The target, a DUF6876 domain-containing protein from Acetobacteraceae: MTPEELQNALAGLTGSDTLIRHGLTRRVLMTRGVVFLAERAQAHWLTDLIVSHQADPRVRSEPFQVWTLAVDERTRSAVATMTNGNSETPLTTQEIPCTDFPLPAITLWLMQEANTWVMLLPSEY

The starting binder, a nanobody numbered sequentially along its chain: EVQLVESGGGVVQPGGSLRLSCAASGFTSRLSIMYWYRQAAGIERELIASIFMTIGTEYADSVKGRFTISRDNSENTMYLQMNSLRAEDTGLYYCVKERKRLRPGGGVSIEEHWGQGTLVTVSS

The predicted pose of the binder on its target:
Amino acid sequence: MTPEELQNALAGLTGSDTLIRHGLTRRVLMTRGVVFLAERAQAHWLTDLIVSHQADPRVRSEPFQVWTLAVDERTRSAVATMTNGNSETPLTTQEIPCTDFPLPAITLWLMQEANTWVMLLPSEY
Amino acid sequence: EVQLVESGGGVVQPGGSLRLSCAASGFTSRLSIMYWYRQAAGIERELIASIFMTIGTEYADSVKGRFTISRDNSENTMYLQMNSLRAEDTGLYYCVKERKRLRPGGGVSIEEHWGQGTLVTVSS
């Protein structure tokens, strides 16, 4: 799947009504769009990265999290950042030395609803 | 624009049942949480039930075991099944839906959208 095909497919994922469990150690569910992204972009490492940061109480205490991956296409390095709904200043960042992620950027949301966390594409909300 | 339309209210005897419906339009996400509130005359609005998608349900103690909230994935419609109705259940019942918006430049705002309400009267 080309980057252009992937980007077009992601934009069309707008009405998820199914949730898929991320892993057994966390109560994180993923929308169909997030699963599609992880599979087609070989990006399970990105969903794992987001989940791993929930071990930090400062991150976990935010019930709405905006995660952005930005890829430097020249160096193939990337930075993942997390913000909340109250500030543009990142609460955490993680540098990725090298990635073959096929897009220059992607945004995922992680929201807490009751005792469950849902990871979704913004377009699915 | 987000619109919520409640229906199904009416007059019922104590011990009876009613089923309320809330049809949402204009904001189609099923990933937002929805609520039922009620308001009796002269009293503050009371949150009585919430649902996330079709499975994450919570209830006020006053209605547990008598009321059931549910949600239809295919029609963006929420329901409240009310059984064993009592006089104190009389009131105006509101459907509410949250919407989160990502602002340009970052930040998130949270909006609550309310219906007009449907009247439930429990009297002999």

The site includes the target's aromatic Phe64, Trp109 and terminal Tyr125, its aliphatic Leu19, Val118 and Leu120, and its acidic Asp17, Glu88 and Glu113. The binder meets it with the loops CDR1, CDR2 and CDR3. All structures and changes in binding here are computed, and none has been checked by experiment.

## Trial 1: Positions 31 and 100

The binder's Leu31, in CDR1, rests on target Leu120, Glu124 and Tyr125, while Lys100, in CDR3, lies against target Phe64 and Tyr125. What happens with isoleucine in place of Leu31 and histidine in place of Lys100?

Prediction: The variant ranks far lower than the parent, the best design so far, and yields no reliable pose. Histidine may lack lysine's reach along the aromatic rings, but the substitutions are not separated.

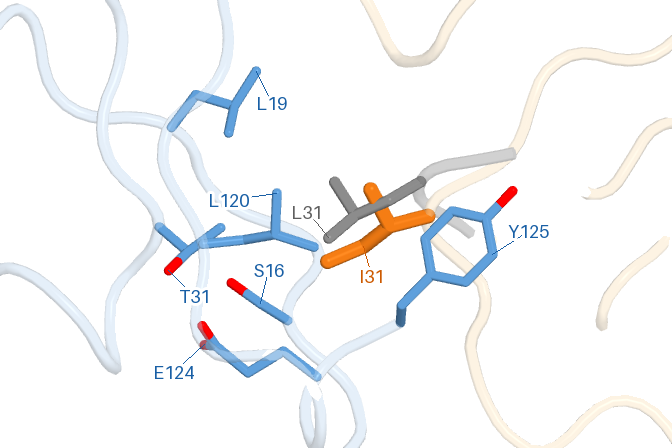
Isoleucine (orange) in place of Leu31 (gray), laid onto the parent's pose, with target residues including Leu120, Glu124 and Tyr125 in blue. The close-ups each come from a single predicted structure, whose polar contacts are dashed; the text counts only contacts that most of the models share.

## Trial 2: Positions 100 and 108

Val108, in CDR3, touches target Phe64 and Gly85 and shares a backbone hydrogen bond with the latter. How does phenylalanine in place of Lys100 fare alongside histidine in place of Val108?

Prediction: The pair comes out far behind, with its placement uncertain. Both original residues meet target Phe64, so two new rings may crowd it.

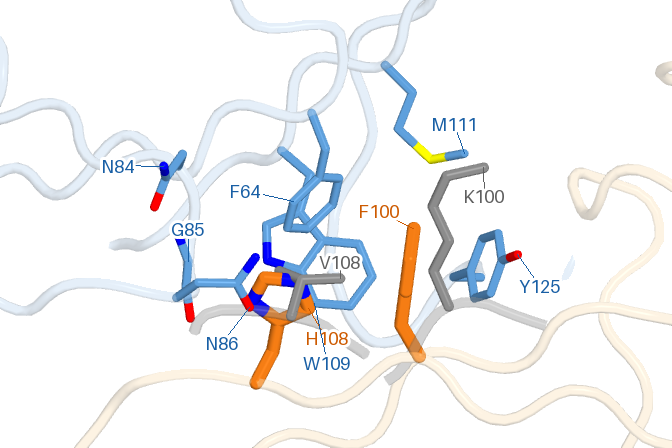
Phenylalanine at 100 and histidine at 108, with target Phe64, Gly85, Trp109 and Tyr125.

## Trial 3: Positions 27 and 102

Phe27 in CDR1 contacts target Tyr125, and Leu102 in CDR3 contacts target Trp109. What about tyrosine in place of each?

Prediction: Predicted affinity is lower. No dependable structure emerges to show which tyrosine is responsible.

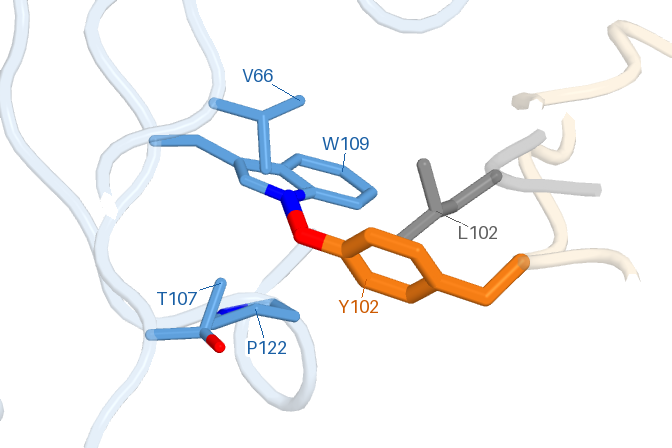
Tyrosine in place of Leu102, with target Val66, Trp109 and Pro122.

## Trial 4: Position 108

What does phenylalanine in place of Val108 do on its own, beside target Phe64 and Gly85?

Prediction: This is a poorer predicted binder. Its contacts are unresolved, but a large ring might hold the backbone away from target Gly85.

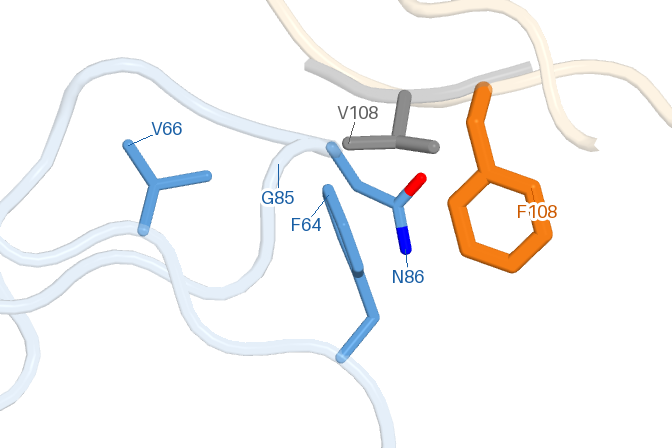
Phenylalanine in place of Val108, with target Phe64, Val66 and Gly85.

## Trial 5: Position 102

Leu102 leans on target Trp109. How does tryptophan in place of Leu102 compare?

Prediction: It ranks lower, without a trustworthy pose. Together with trial 3, this suggests that bulky aromatics suit the position poorly, even with a target ring nearby.

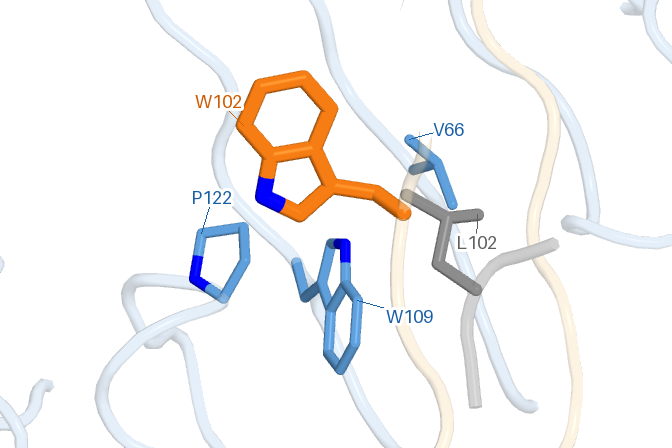
Tryptophan in place of Leu102, with target Val66, Trp109 and Pro122.

## Trial 6: Positions 31 and 106

Leu31 sits against target Leu120, while Gly106 in CDR3 only grazes target Glu88. What follows from isoleucine in place of Leu31 and alanine in place of Gly106?

Prediction: The variant comes out behind and cannot be placed reliably. CDR3 may need glycine's backbone freedom here, though either substitution could be the cause.

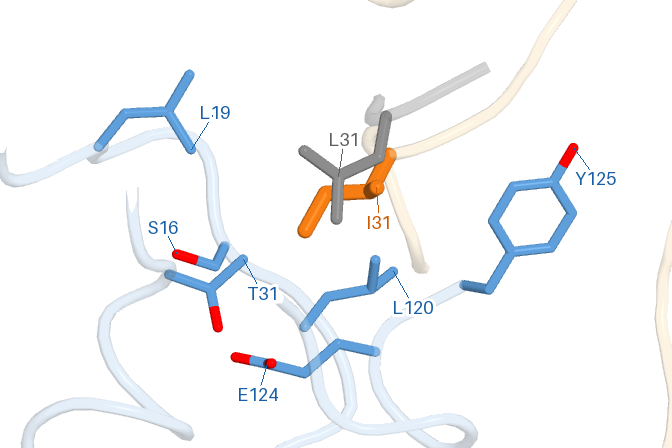
Isoleucine in place of Leu31, with target Leu120, Glu124 and Tyr125.

## Trial 7: Position 32

Ser32 in CDR1 lies against target Tyr125. What is the effect of histidine in place of Ser32?

Prediction: The substitution is predicted to be damaging. Space beside the tyrosine may be limited, although there is no firm pose to confirm it.

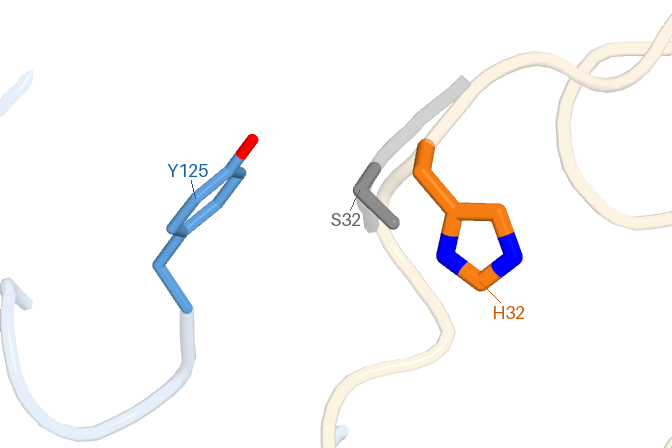
Histidine in place of Ser32, with target Tyr125.

## Trial 8: Positions 30 and 31

Arg30 in CDR1 brushes target Gly15, Ser16 and Asp17, next to Leu31 on target Leu120. What about serine in place of Arg30 with isoleucine in place of Leu31?

Prediction: The pair is predicted to be tolerated, ranking about level, and the parent stays. Ser30 hydrogen-bonds to the backbone of target Ser16, while Ile31 keeps leucine's partners and adds target Ser16 and Thr31. Binder Ser50 gains a hydrogen bond to target Glu113, but binder Ser32 leaves target Tyr125. Suspicion in trials 1 and 6 therefore shifts toward His100 and Ala106, unless Ser30 is compensating here.

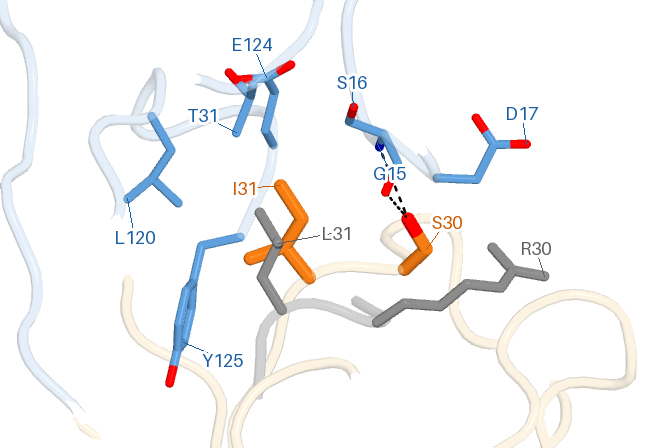
Serine at 30 and isoleucine at 31, with target Ser16, Thr31, Leu120 and Tyr125.

## Trial 9: Position 53

Met53 in CDR2 rests on target Asp17 and Leu19. How does glutamine in place of Met53 fare?

Prediction: Predicted affinity is lower, and the pose is uncertain. Glutamine is similar in length but polar, so lost hydrophobic contact is a plausible reason.

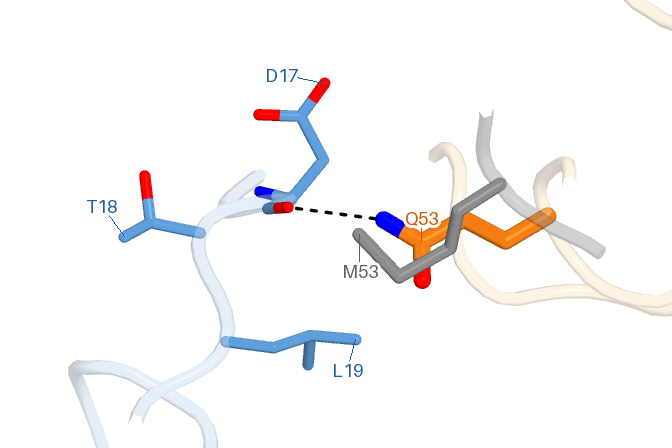
Glutamine in place of Met53, with target Asp17, Thr18 and Leu19.

## Trial 10: Positions 31 and 102

Leu31 meets target Leu120, Glu124 and Tyr125, and Leu102 meets target Trp109. What happens with threonine in place of Leu31 and proline in place of Leu102?

Prediction: The variant comes out ahead and becomes the parent. Binder Thr31 touches target Gly15 and hydrogen-bonds to the backbone of target Glu124, while Pro102 makes no lasting contact. Binder Ser29 gains a hydrogen bond to the backbone of target Thr14. Binder Met53 moves from target Leu19 to Leu120, and binder Ile55 takes over Leu19. The new bonds or a stiffer CDR3 may help, but neither substitution can claim the credit alone.

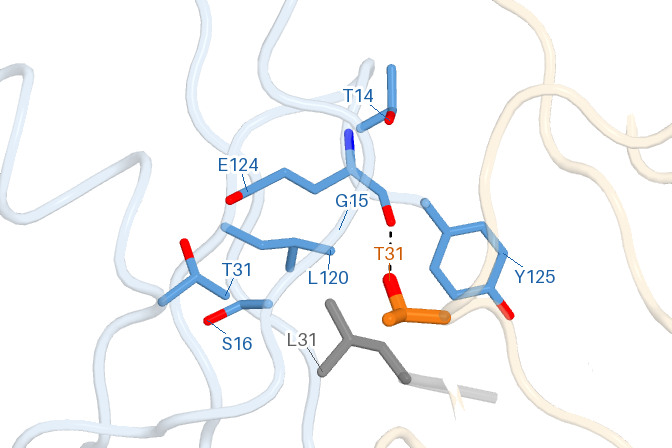
Threonine in place of Leu31, with target Thr14, Gly15 and Glu124.

## Trial 11: Position 54

Thr54 in CDR2 scarcely reaches target Asp17. What does alanine in place of Thr54 change?

Prediction: Predicted affinity is about the same, and the parent is kept. Ala54 has no stable partner, and binder Lys100 loses contact with target Met111. The threonine side chain probably contributes little.

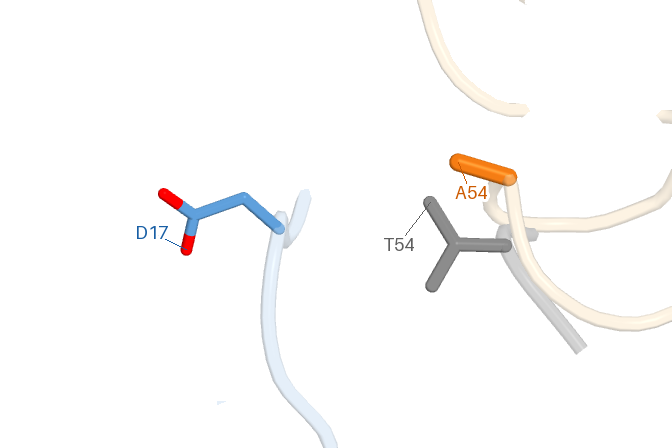
Alanine in place of Thr54, with target Asp17.

## Trial 12: Positions 105 and 108

In CDR3, Gly105 skims target Glu88, and Val108 now touches target Phe64, Gly85 and Trp109. What about aspartate in place of Gly105 and serine in place of Val108?

Prediction: This is a far poorer predicted binder, with no settled pose. Aspartate may repel target Glu88, and serine may give up valine's hydrophobic packing.

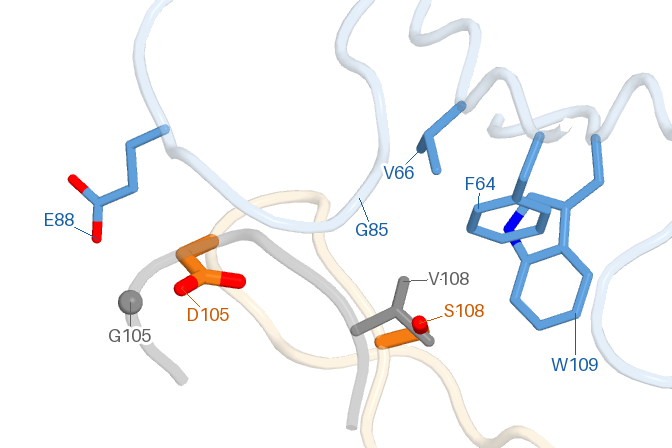
Aspartate at 105 and serine at 108, with target Phe64, Gly85, Glu88 and Trp109.

## Trial 13: Positions 29 and 103

Ser29 in CDR1 hydrogen-bonds to the target backbone at Thr14, Glu124 and Tyr125, as Arg103 in CDR3 does at Asn86. What follows from aspartate in place of Ser29 and alanine in place of Arg103?

Prediction: The pair ranks lower, and its contacts cannot be read reliably. Both substitutions remove hydrogen-bond donors, and aspartate may be unwelcome near the target's acidic end.

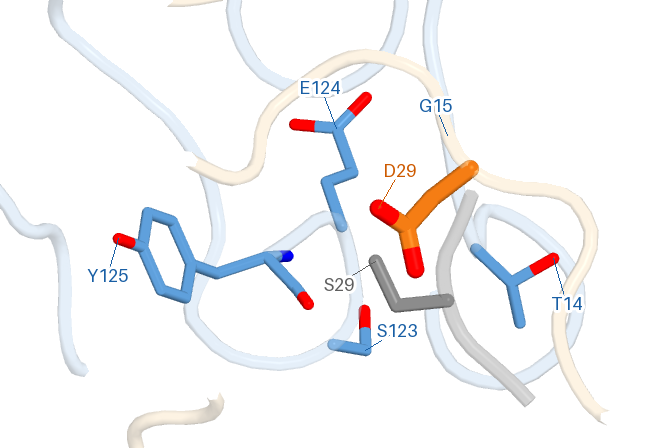
Aspartate in place of Ser29, with target Thr14, Glu124 and Tyr125.

## Trial 14: Position 107

Gly107 in CDR3 makes only glancing contact with target Gly85 and Glu88. How does arginine in place of Gly107 compare?

Prediction: It is predicted to be advantageous and is carried forward. Arg107 lies along target Ser87 and Glu88 and forms a salt bridge with the glutamate, the likely source of the gain. Binder Met53 regains target Leu19 and framework Asn73 hydrogen-bonds to target Asp17, while binder Arg103 loses its bond to target Asn86.

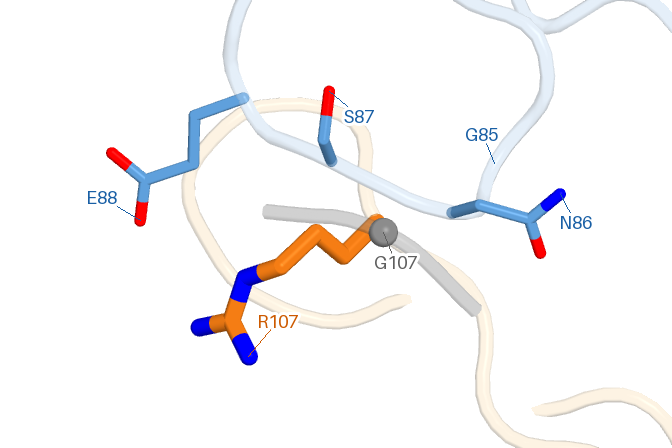
Arginine in place of Gly107, with target Ser87 and Glu88.

## Trial 15: Positions 31 and 55

Binder Thr31 touches target Gly15 and Ser16 and bonds to the Glu124 backbone, while Ile55 in CDR2 rests on target Leu19 and Thr116. What happens with isoleucine in place of Thr31 and arginine in place of Ile55?

Prediction: Predicted affinity is higher, and both substitutions are kept. Ile31 settles on target Leu120. Arg55 makes a salt bridge and a backbone hydrogen bond with target Glu113, and also hydrogen-bonds to target Thr116. Binder Arg30 gains a salt bridge with target Asp17, and binder Phe52 reaches target Gln112. Binder Ser29 loses its bonds to target Thr14 and Tyr125, and binder Ser32 leaves that tyrosine. The new charge pairs plausibly outweigh these losses, though neither substitution is isolated.

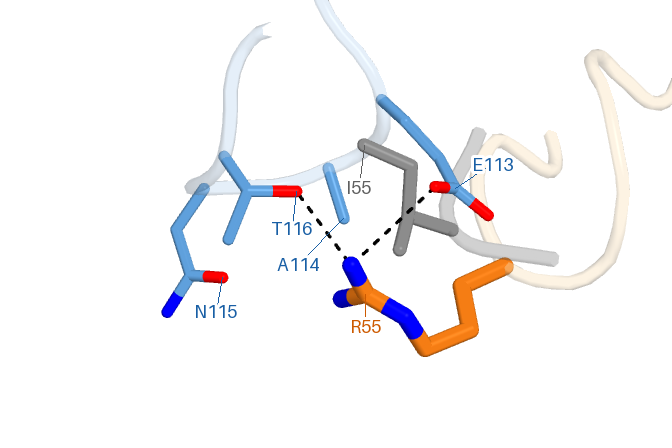
Arginine in place of Ile55, with the old binder laid onto the new pose beside target Glu113 and Thr116.

## What the target wants

The best design overall: EVQLVESGGGVVQPGGSLRLSCAASGFTSRISIMYWYRQAAGIERELIASIFMTRGTEYADSVKGRFTISRDNSENTMYLQMNSLRAEDTGLYYCVKERKRPRPGGRVSIEEHWGQGTLVTVSS

It carries Ile31, Arg55, Pro102 and Arg107, ranks far higher than the start, and has a confidently predicted interface.

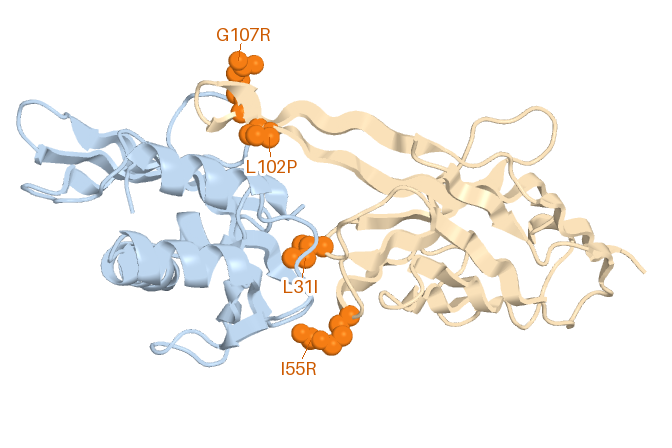
The final complex, with the target pale blue, the binder pale orange and side chains that differ from the start as orange spheres.

The predictions favor positive side chains facing the target's acids: binder Arg30 at Asp17, Arg55 at Glu113 and Arg107 at Glu88. Only Arg107 is supported by a single substitution.

Against the target's aromatics, they favor compact or slender CDR3 residues. Binder Lys100 spans target Phe64, Trp109 and Tyr125, Pro102 now rests on target Trp109 and Pro122, and Val108 packs against target Phe64 while pairing backbones with target Gly85. Small serines at binder positions 29 and 32 appear to suit the target's end, and hydrophobic Ile31, Phe52 and Met53 cover target Leu120, Met111 and Val118 respectively.

The predictions disfavor rings at binder positions 32 and 108, large aromatics at 102 and glutamine at 53. On the weaker evidence of paired substitutions, they also argue against rings at 100, aspartate at 29 or 105, alanine at 106 and serine at 108.